# Mutational analysis of a nanobody designed against a ferredoxin

The target was a ferredoxin from unclassified Verrucomicrobiota, with this sequence: MADKNSKQPLNVPGAWYVDTTCTMCRTCLEEAPNLLKTNDDETAVYFVKQPEGDAETAAAQRSMEVCPTLAIANDGCDSCQTRQMTQKYFLSNLLFLASF

The binder was a nanobody (VHH), which began as: QVQLVESGGGSVQAGGSLRLSCAASGRTDSIISDAWFRQAPGKERENVAVINLIRGTIYYAESVKGRFTISRDNAKNTVYLQMNSLKPEDTAVYYCAAYVLTRYYSSGRKIEDYWGQGTQVTVSS

Backbone model:
């Protein structure tokens, strides 16, 4: 639902981002206070940090799930997703070959 | 366009309960989320609860968790806030809001927010 071509400008690089439909409802700040911050004029939030480890990833997931405008997503890094898909494909082929 | 009408506000003693209603009319089929906000005198407006209709999720502000419940009657396009165990610090004007997806393009999407006029909740000691 969020548009990776319309990210808030202050998002740090990575898969997680806030797009320009953010309305400053602050639900995400409550769910992921270590990952998100308000911009200077308090019109939107942005990711100051990409989540690391299970706890931060769960907090980011909750912030995405409760956002009333669906302004949060994790598809903001095509190269990250491309690497993951290549790794999954490679592992699947190895397992298939091992069974013959 | 969406019109929102709040009702159910009033005065109550601490420990009491109130139920707020927010009836939506107009082009309600494009509503993607409903929310309750409140604003006490001299304070900024704060989010109280959100019901996300697309993801099926509910959010509560920490200050109201366990005391307030947001719910929705989809047939009536009406969102509710059940407020139990009320405290003087809950005194505020309560606003309902609806978030509407008005268009979707390959280059982005547009969200508009609609607000009721507010209903006063007063909780006395």
């Amino acid at each position: 639902m969020a548009d990776k071509n319309s990210k808030q400008p202050l998002n740090v690089p990575g898969a997680w981002y806030v797009d320009t439909t953010c309305t400053m409802c602050r639900t995400c700040l409550e769910e992921a206070p270590n990952l998100l911050k308000t911009n200077d004029d308090e019109t939107a939030v942005y990711f100051v940090k990409q989540p690391e480890g299970d706890a931060e990833t769960a907090a980011a997931q909750r912030s995405m799930e409760v956002c009333p405008t669906l302004a949060i997503a994790n598809d903001g890094c095509d190269s990250c997703q491309t690497r993951q898909m290549t790794q999954k494909y490679f592992l699947s082929n190895l397992l298939f070959l091992a069974s013959f | 366009q969406v019109q929102l009408v709040e009702s159910g506000g009033g005065s109550v003693q601490a420990g009491g309960s109130l139920r707020l209603s927010c009836a939506a009319s107009g082009r309600t089929d494009s509503i993607i989320s409903d929310a309750w906000f409140r604003q006490a005198p001299g304070k900024e407006r704060e989010n109280v609860a959100v019901i996300n209709l697309i993801r099926g999720t509910i959010y509560y502000a920490e200050s109201v968790k366990g005391r307030f419940t947001i719910s929705r009657d989809n047939a009536k396009n009406t969102v509710y806030l059940q407020m139990n165990s009320l405290k003087p610090e809950d005194t505020a004007v309560y606003y309902c809001a609806a978030y509407v997806l008005t268009r979707y393009y390959s280059s982005g999407r547009k969200i508009e927010d609609y607000w009721g006029q507010g209903t006063q909740v007063t909780v006395s000691s």

Residues are numbered sequentially along each chain, without an antibody numbering scheme. All structures were computed, so every effect on binding is a prediction rather than a measurement.

The site centred on the target's C67–L70 loop. In the starting model, the binder's CDR1 met P68 and T69, while CDR2 extended over L70 to the helical residues M64–V66, T27 and E30. CDR3 reached from P68–L70 to M1, D19, T21 and T23.

## Trial 1

The binder bearing Y to H at position 59 and R to K at position 109 was predicted to outperform the starting design. In CDR2, H59 retained the tyrosine's contacts with the target's T27, E30 and V66 and added hydrogen bonds to E30 and E31, which suit an imidazole donor. In CDR3, K109 preserved the arginine's salt bridge to D19 and hydrogen bonds to T21 and the backbone of M1, T69 and L70. Both mutations were carried forward, their contributions unseparated.

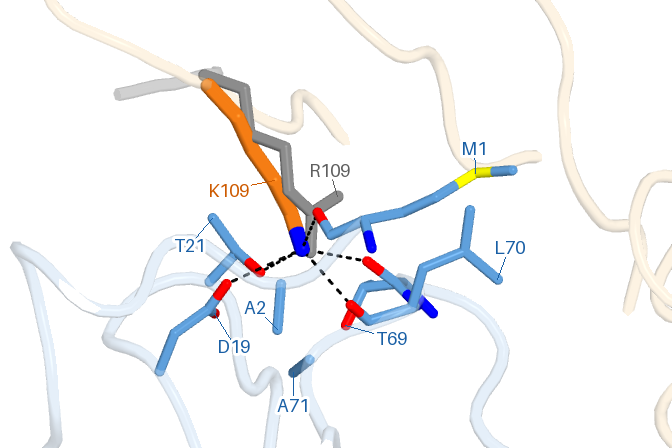
R to K at position 109 is shown near the target's D19, T21 and T69, with the old side chain gray, the new one orange and target residues blue. Only one of the repeated predictions is pictured each time, with dashes for its possible hydrogen bonds; the description keeps to bonds found in a majority of the models.

## Trial 2

With Y to D at position 99 and S to M at position 107, binding was expected to fall sharply, and no reliable complex emerged. Both lie in CDR3, where Y99 had rested against the target's T23, P68 and T69, while S107 had no stable contact. A small charged group is plausibly a poor cover for proline, although neither mutation was tested alone.

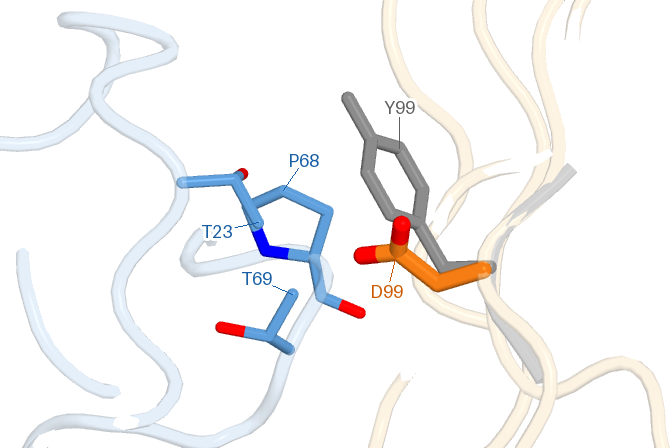
Y to D at position 99 is overlaid on the earlier pose beside the target's T23, P68 and T69.

## Trial 3

The predicted effect of N to D at position 52 and K to R at position 109 was strongly negative, leaving the binding mode uncertain. In CDR2, N52 had hydrogen-bonded to the target's C67 backbone. Because the starting design accommodated R109, suspicion falls on the aspartate, which lacks the amide donor and brings negative charge near the target's E65.

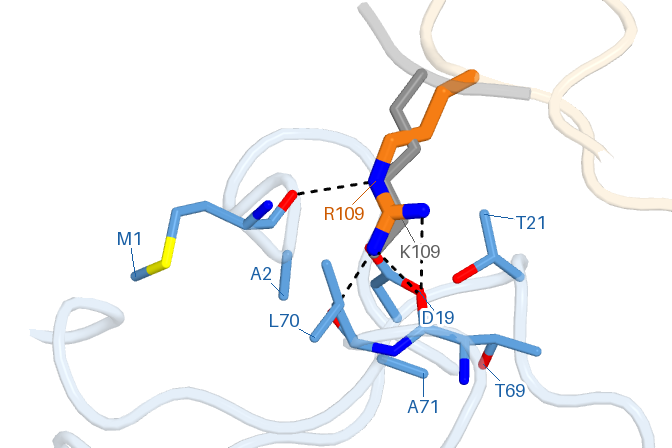
K to R at position 109 is shown among the target's M1, D19, T21 and T69.

## Trial 4

Relative to the best design so far, R to D at position 55 and Y to N at position 99 gave a far poorer predicted binder, with no dependable placement. In CDR2, R55 had lain across the target's M64, E65 and L70. Shortening both side chains probably uncovered nonpolar surface, and D55 might also repel E65.

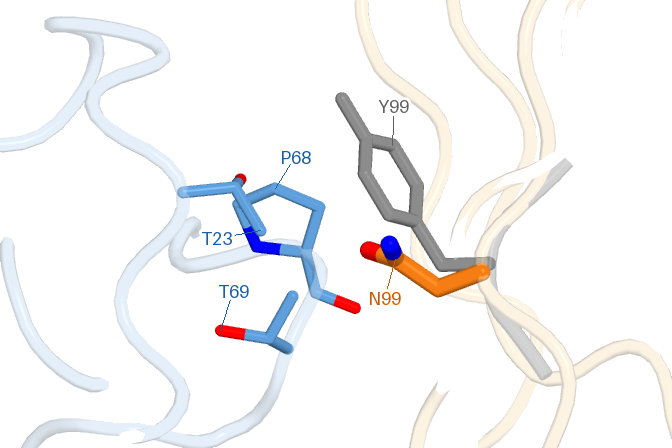
Y to N at position 99 is overlaid on the earlier pose near the target's T23, P68 and T69.

## Trial 5

The binder bearing S to T at position 33 fell far short of the best design so far in prediction. This CDR1 residue still touched the target's P68 and hydrogen-bonded to its backbone. However, the binder's I32 lost T69, V50 lost P68, and N52 lost its bond to C67. The added methyl group apparently disturbed a close fit around the loop.

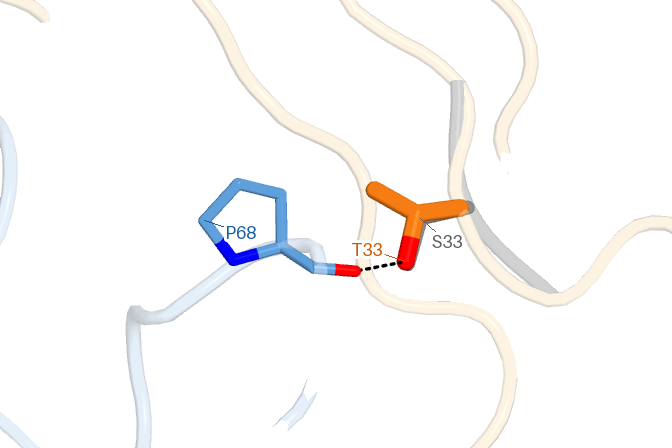
S to T at position 33 is shown beside the target's P68, with the old binder overlaid on the new pose.

## Trial 6

When I to M at position 54, R to Y at 55, T to I at 57 and Y to D at 99 were combined, predicted binding dropped steeply and no trustworthy arrangement remained. In CDR2, I54 had touched the target's L70, and T57 had hydrogen-bonded to the E65 backbone. Isoleucine has no hydroxyl and D99 lacks the ring that met P68, but the cause could not be isolated.

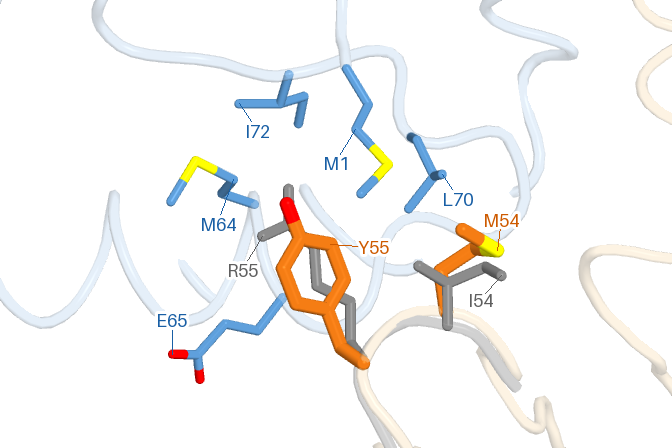
R to Y at position 55 and I to M at 54 are overlaid on the earlier pose near the target's M64, E65 and L70.

## Trial 7

The computed effect of R to S at position 55, T to N at 57, Y to N at 99 and K to R at 109 was strongly negative. The complex could not be modelled reliably. The smaller polar residues at 55 and 99 may have left the target's M64, L70 and P68 poorly covered.

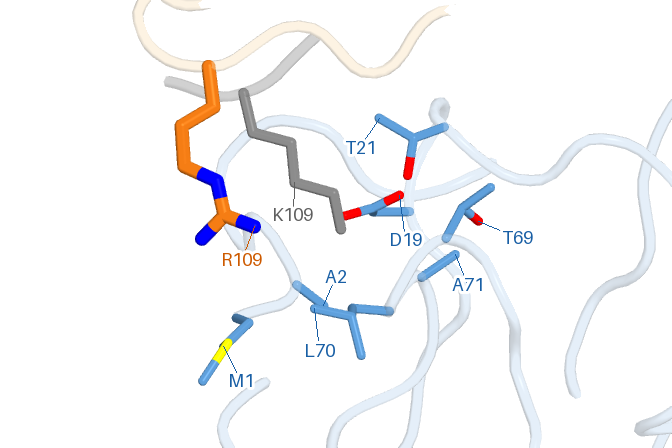
K to R at position 109 is overlaid on the earlier pose near the target's D19, T21 and T69.

## Trial 8

R to Y at position 55, T to F at 57, Y to R at 99 and K to A at 109 made a much poorer predicted binder, which docked differently. Y55 met the target's E65 and V66, F57 met V66 and P68, and R99 moved to L70 and I72. The A109 backbone bonded to Q61 and N74. Losing the lysine's D19 salt bridge may have helped release the original pose.

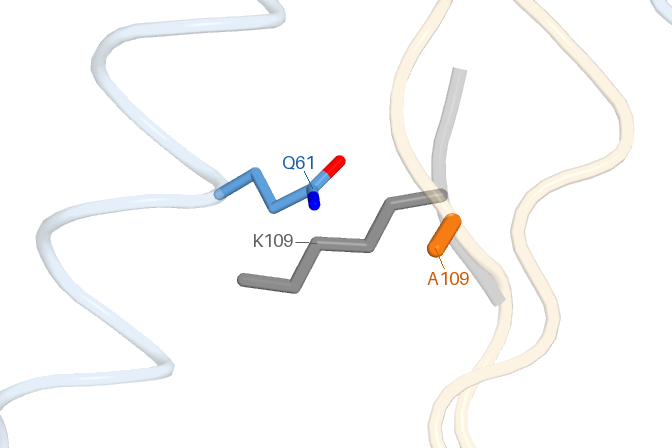
K to A at position 109 is shown with the target's Q61, the old binder overlaid on the new pose.

## Trial 9

The binder bearing only R to Y at position 55 was predicted to outperform the best design so far, and the mutation was kept. Like arginine, tyrosine lay against the target's M64, E65 and L70, but its rigid ring probably covered their nonpolar portions better. The binder's N52 gained a hydrogen bond to the E65 backbone, while Y99 lost T23. Companion mutations had evidently masked this benefit in trials 6 and 8.

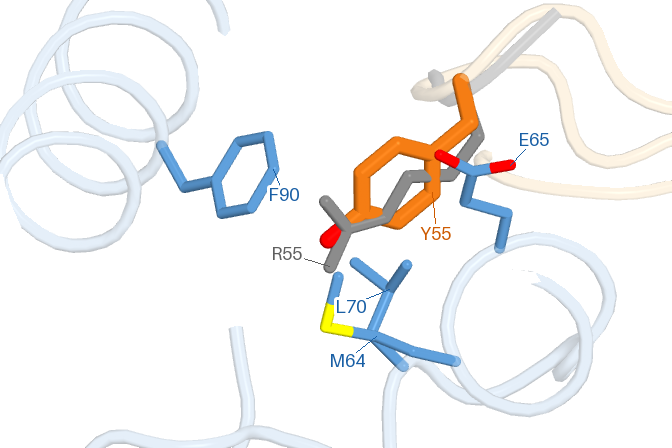
R to Y at position 55 is shown near the target's M64, E65 and L70, with the old binder overlaid on the new pose.

## Trial 10

With I to L at position 32 and S to N at position 33, binding was expected to fall greatly, and the binder's position became uncertain. These CDR1 residues had met the target's P68, T69 and L70. Asparagine may have crowded the loop, as threonine seemed to, although the reshaped side chain at 32 could also have contributed.

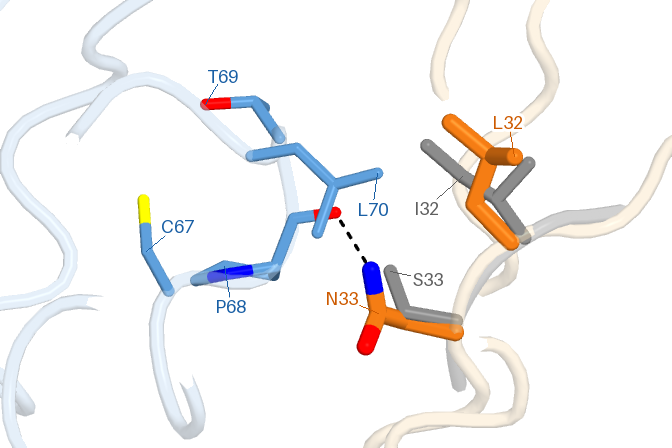
I to L at position 32 and S to N at 33 are shown beside the target's C67–L70 loop.

## Trial 11

The predicted effect of Y to N at position 55 and G to S at position 108 was strongly negative. N55 hydrogen-bonded to the target's E65 backbone but gave up the ring's packing. The binder's N52 and T57 lost bonds to the C67 and E65 backbone, respectively, and I54 lost L70. In CDR3, S108 only grazed D3 and S6, where glycine had grazed D3, suggesting that the damage arose mainly in CDR2.

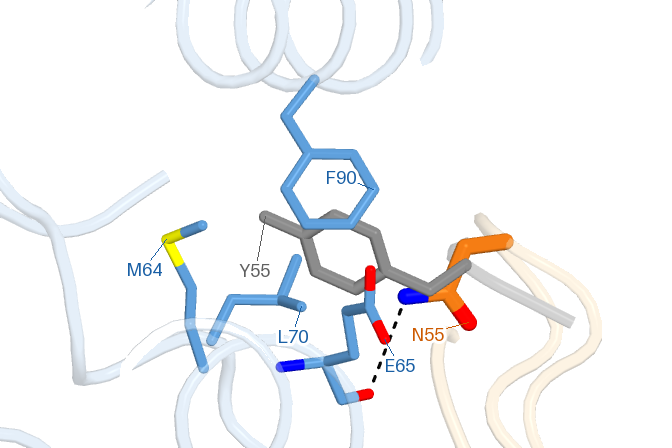
Y to N at position 55 is shown near the target's M64, E65 and L70.

## Trial 12

Relative to the best design so far, Y to K at position 55 made a poorer predicted binder. Lysine reached the target's E65 and L70 but not M64. The binder's I58 lost a backbone hydrogen bond to R62, although Y99 regained T23. Breadth of coverage appeared to matter more here than a positive charge beside E65.

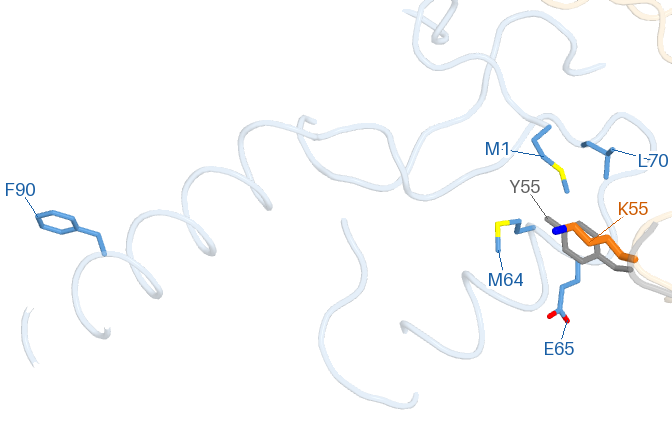
Y to K at position 55 is shown near the target's M64, E65 and L70.

## Trial 13

The binder bearing S to L at position 33, N to Y at 52, T to Q at 57 and G to S at 108 greatly underperformed the best design so far in prediction, without a credible docking geometry. The original residues at 33, 52 and 57 had hydrogen-bonded to the target's backbone between E65 and P68. Larger replacements probably obstructed that close approach.

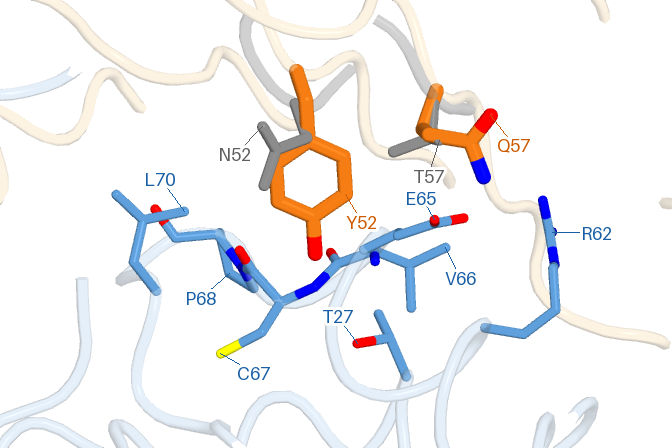
N to Y at position 52 and T to Q at 57 are overlaid on the earlier pose beside the target's E65–P68.

## Trial 14

With S to G at position 106 and I to V at position 111, predicted binding stayed about level, and the pair was not retained. Neither residue at 106 made lasting contact. At 111, also in CDR3, valine touched the target's T21 and T69 as isoleucine had, so the extra carbon seemed dispensable.

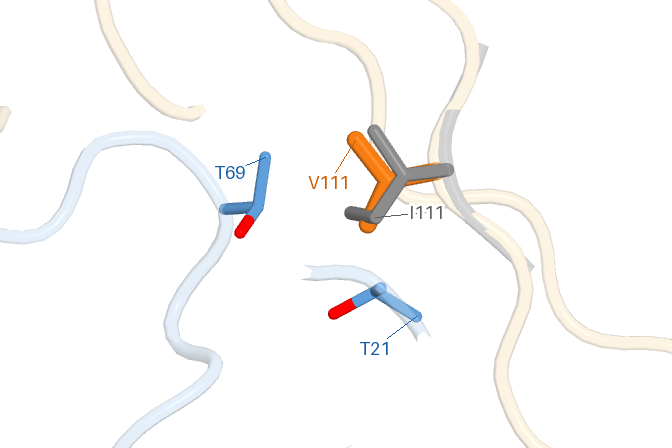
I to V at position 111 is shown beside the target's T21 and T69.

## Trial 15

The computed effect of S to A at position 33 and Y to R at position 99 was strongly negative, and no convincing complex formed. Alanine removed the hydroxyl that probably bonded to the target's P68 backbone, while arginine replaced the ring against P68 and T69 with a flexible cation. Either could have been responsible.

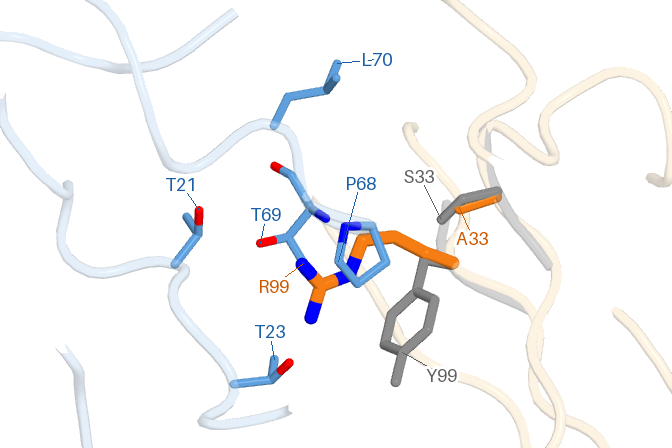
Y to R at position 99 and S to A at 33 are overlaid on the earlier pose near the target's P68 and T69.

## Trial 16

N to K at position 52, Y to P at 55, I to L at 58 and L to Y at 101 gave a far poorer predicted binder of uncertain orientation. N52 had bonded to the target's E65 and C67 backbone, Y55 had covered M64, E65 and L70, and the I58 backbone had bonded to R62. L101 had no persistent contact. Losing the amide and the ring together plausibly undid the CDR2 interface.

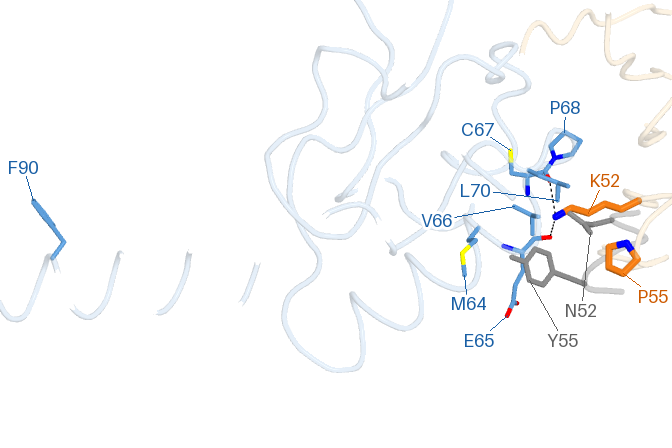
N to K at position 52 and Y to P at 55 are shown near the target's M64–P68 and L70.

## Trial 17

The binder bearing T to S at position 57, Y to D at 105, K to E at 110 and I to V at 111 was predicted to outperform the best design so far, and all were kept. S57 hydrogen-bonded to the target's E65 itself, where threonine had bonded to its backbone, and V111 retained T21 and T69. Positions 105 and 110 made no stable contact before or after, but the binder's Y104 newly touched M1 and bonded to the A2 backbone. CDR3 may have settled differently, though the contacts singled out no mutation.

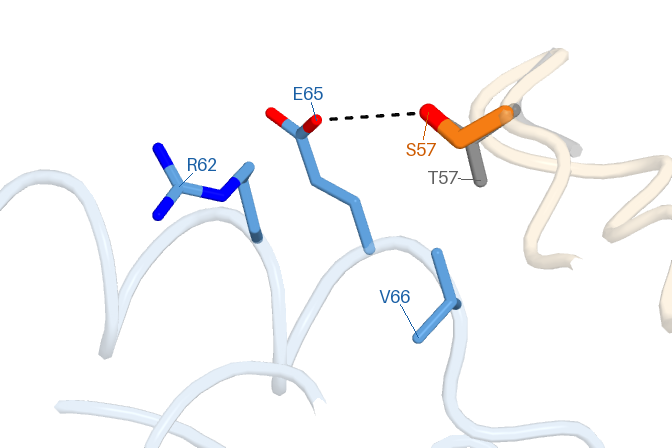
T to S at position 57 is shown near the target's R62, E65 and V66.

## The resulting design and the preferences of the site

The design from trial 17 was the best overall, with a confidently modelled interface and far better predicted binding than the start. It carried H59 and K109 from trial 1, Y55 from trial 9, and S57, D105, E110 and V111.

Its sequence was: QVQLVESGGGSVQAGGSLRLSCAASGRTDSIISDAWFRQAPGKERENVAVINLIYGSIHYAESVKGRFTISRDNAKNTVYLQMNSLKPEDTAVYYCAAYVLTRYDSSGKEVEDYWGQGTQVTVSS

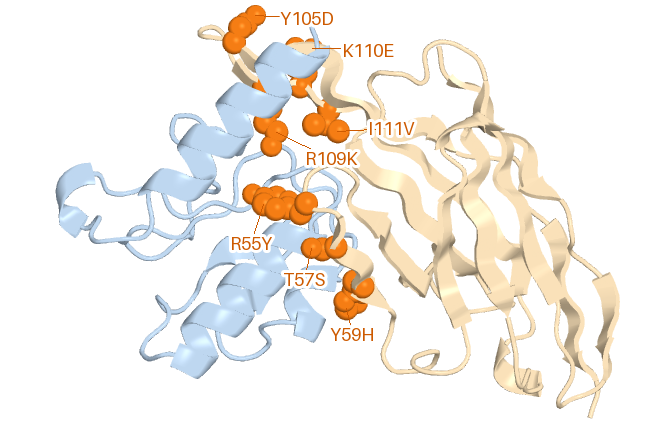
The whole final complex is shown with the target pale blue, the binder pale orange and side chains that differ from the start as orange spheres.

The predictions favored compact hydrogen-bonding residues along the target's E65–P68 stretch: serine at binder position 33, asparagine at 52, and serine or threonine at 57. Around these, they favored broad nonpolar coverage, with Y55 over M64, E65 and L70, Y99 against P68 and T69, and isoleucines at 32 and 54. Valine sufficed at 111. On the acidic flanks, the favored design placed H59 beside E30 and E31, and the cationic K109 between D19 and the loop backbone.

The predictions disfavored even slight added bulk at 33, and lysine or short side chains at 55. Every variant replacing N52 or Y99 also fared badly, although each carried other mutations, so keeping those residues rests on less direct evidence.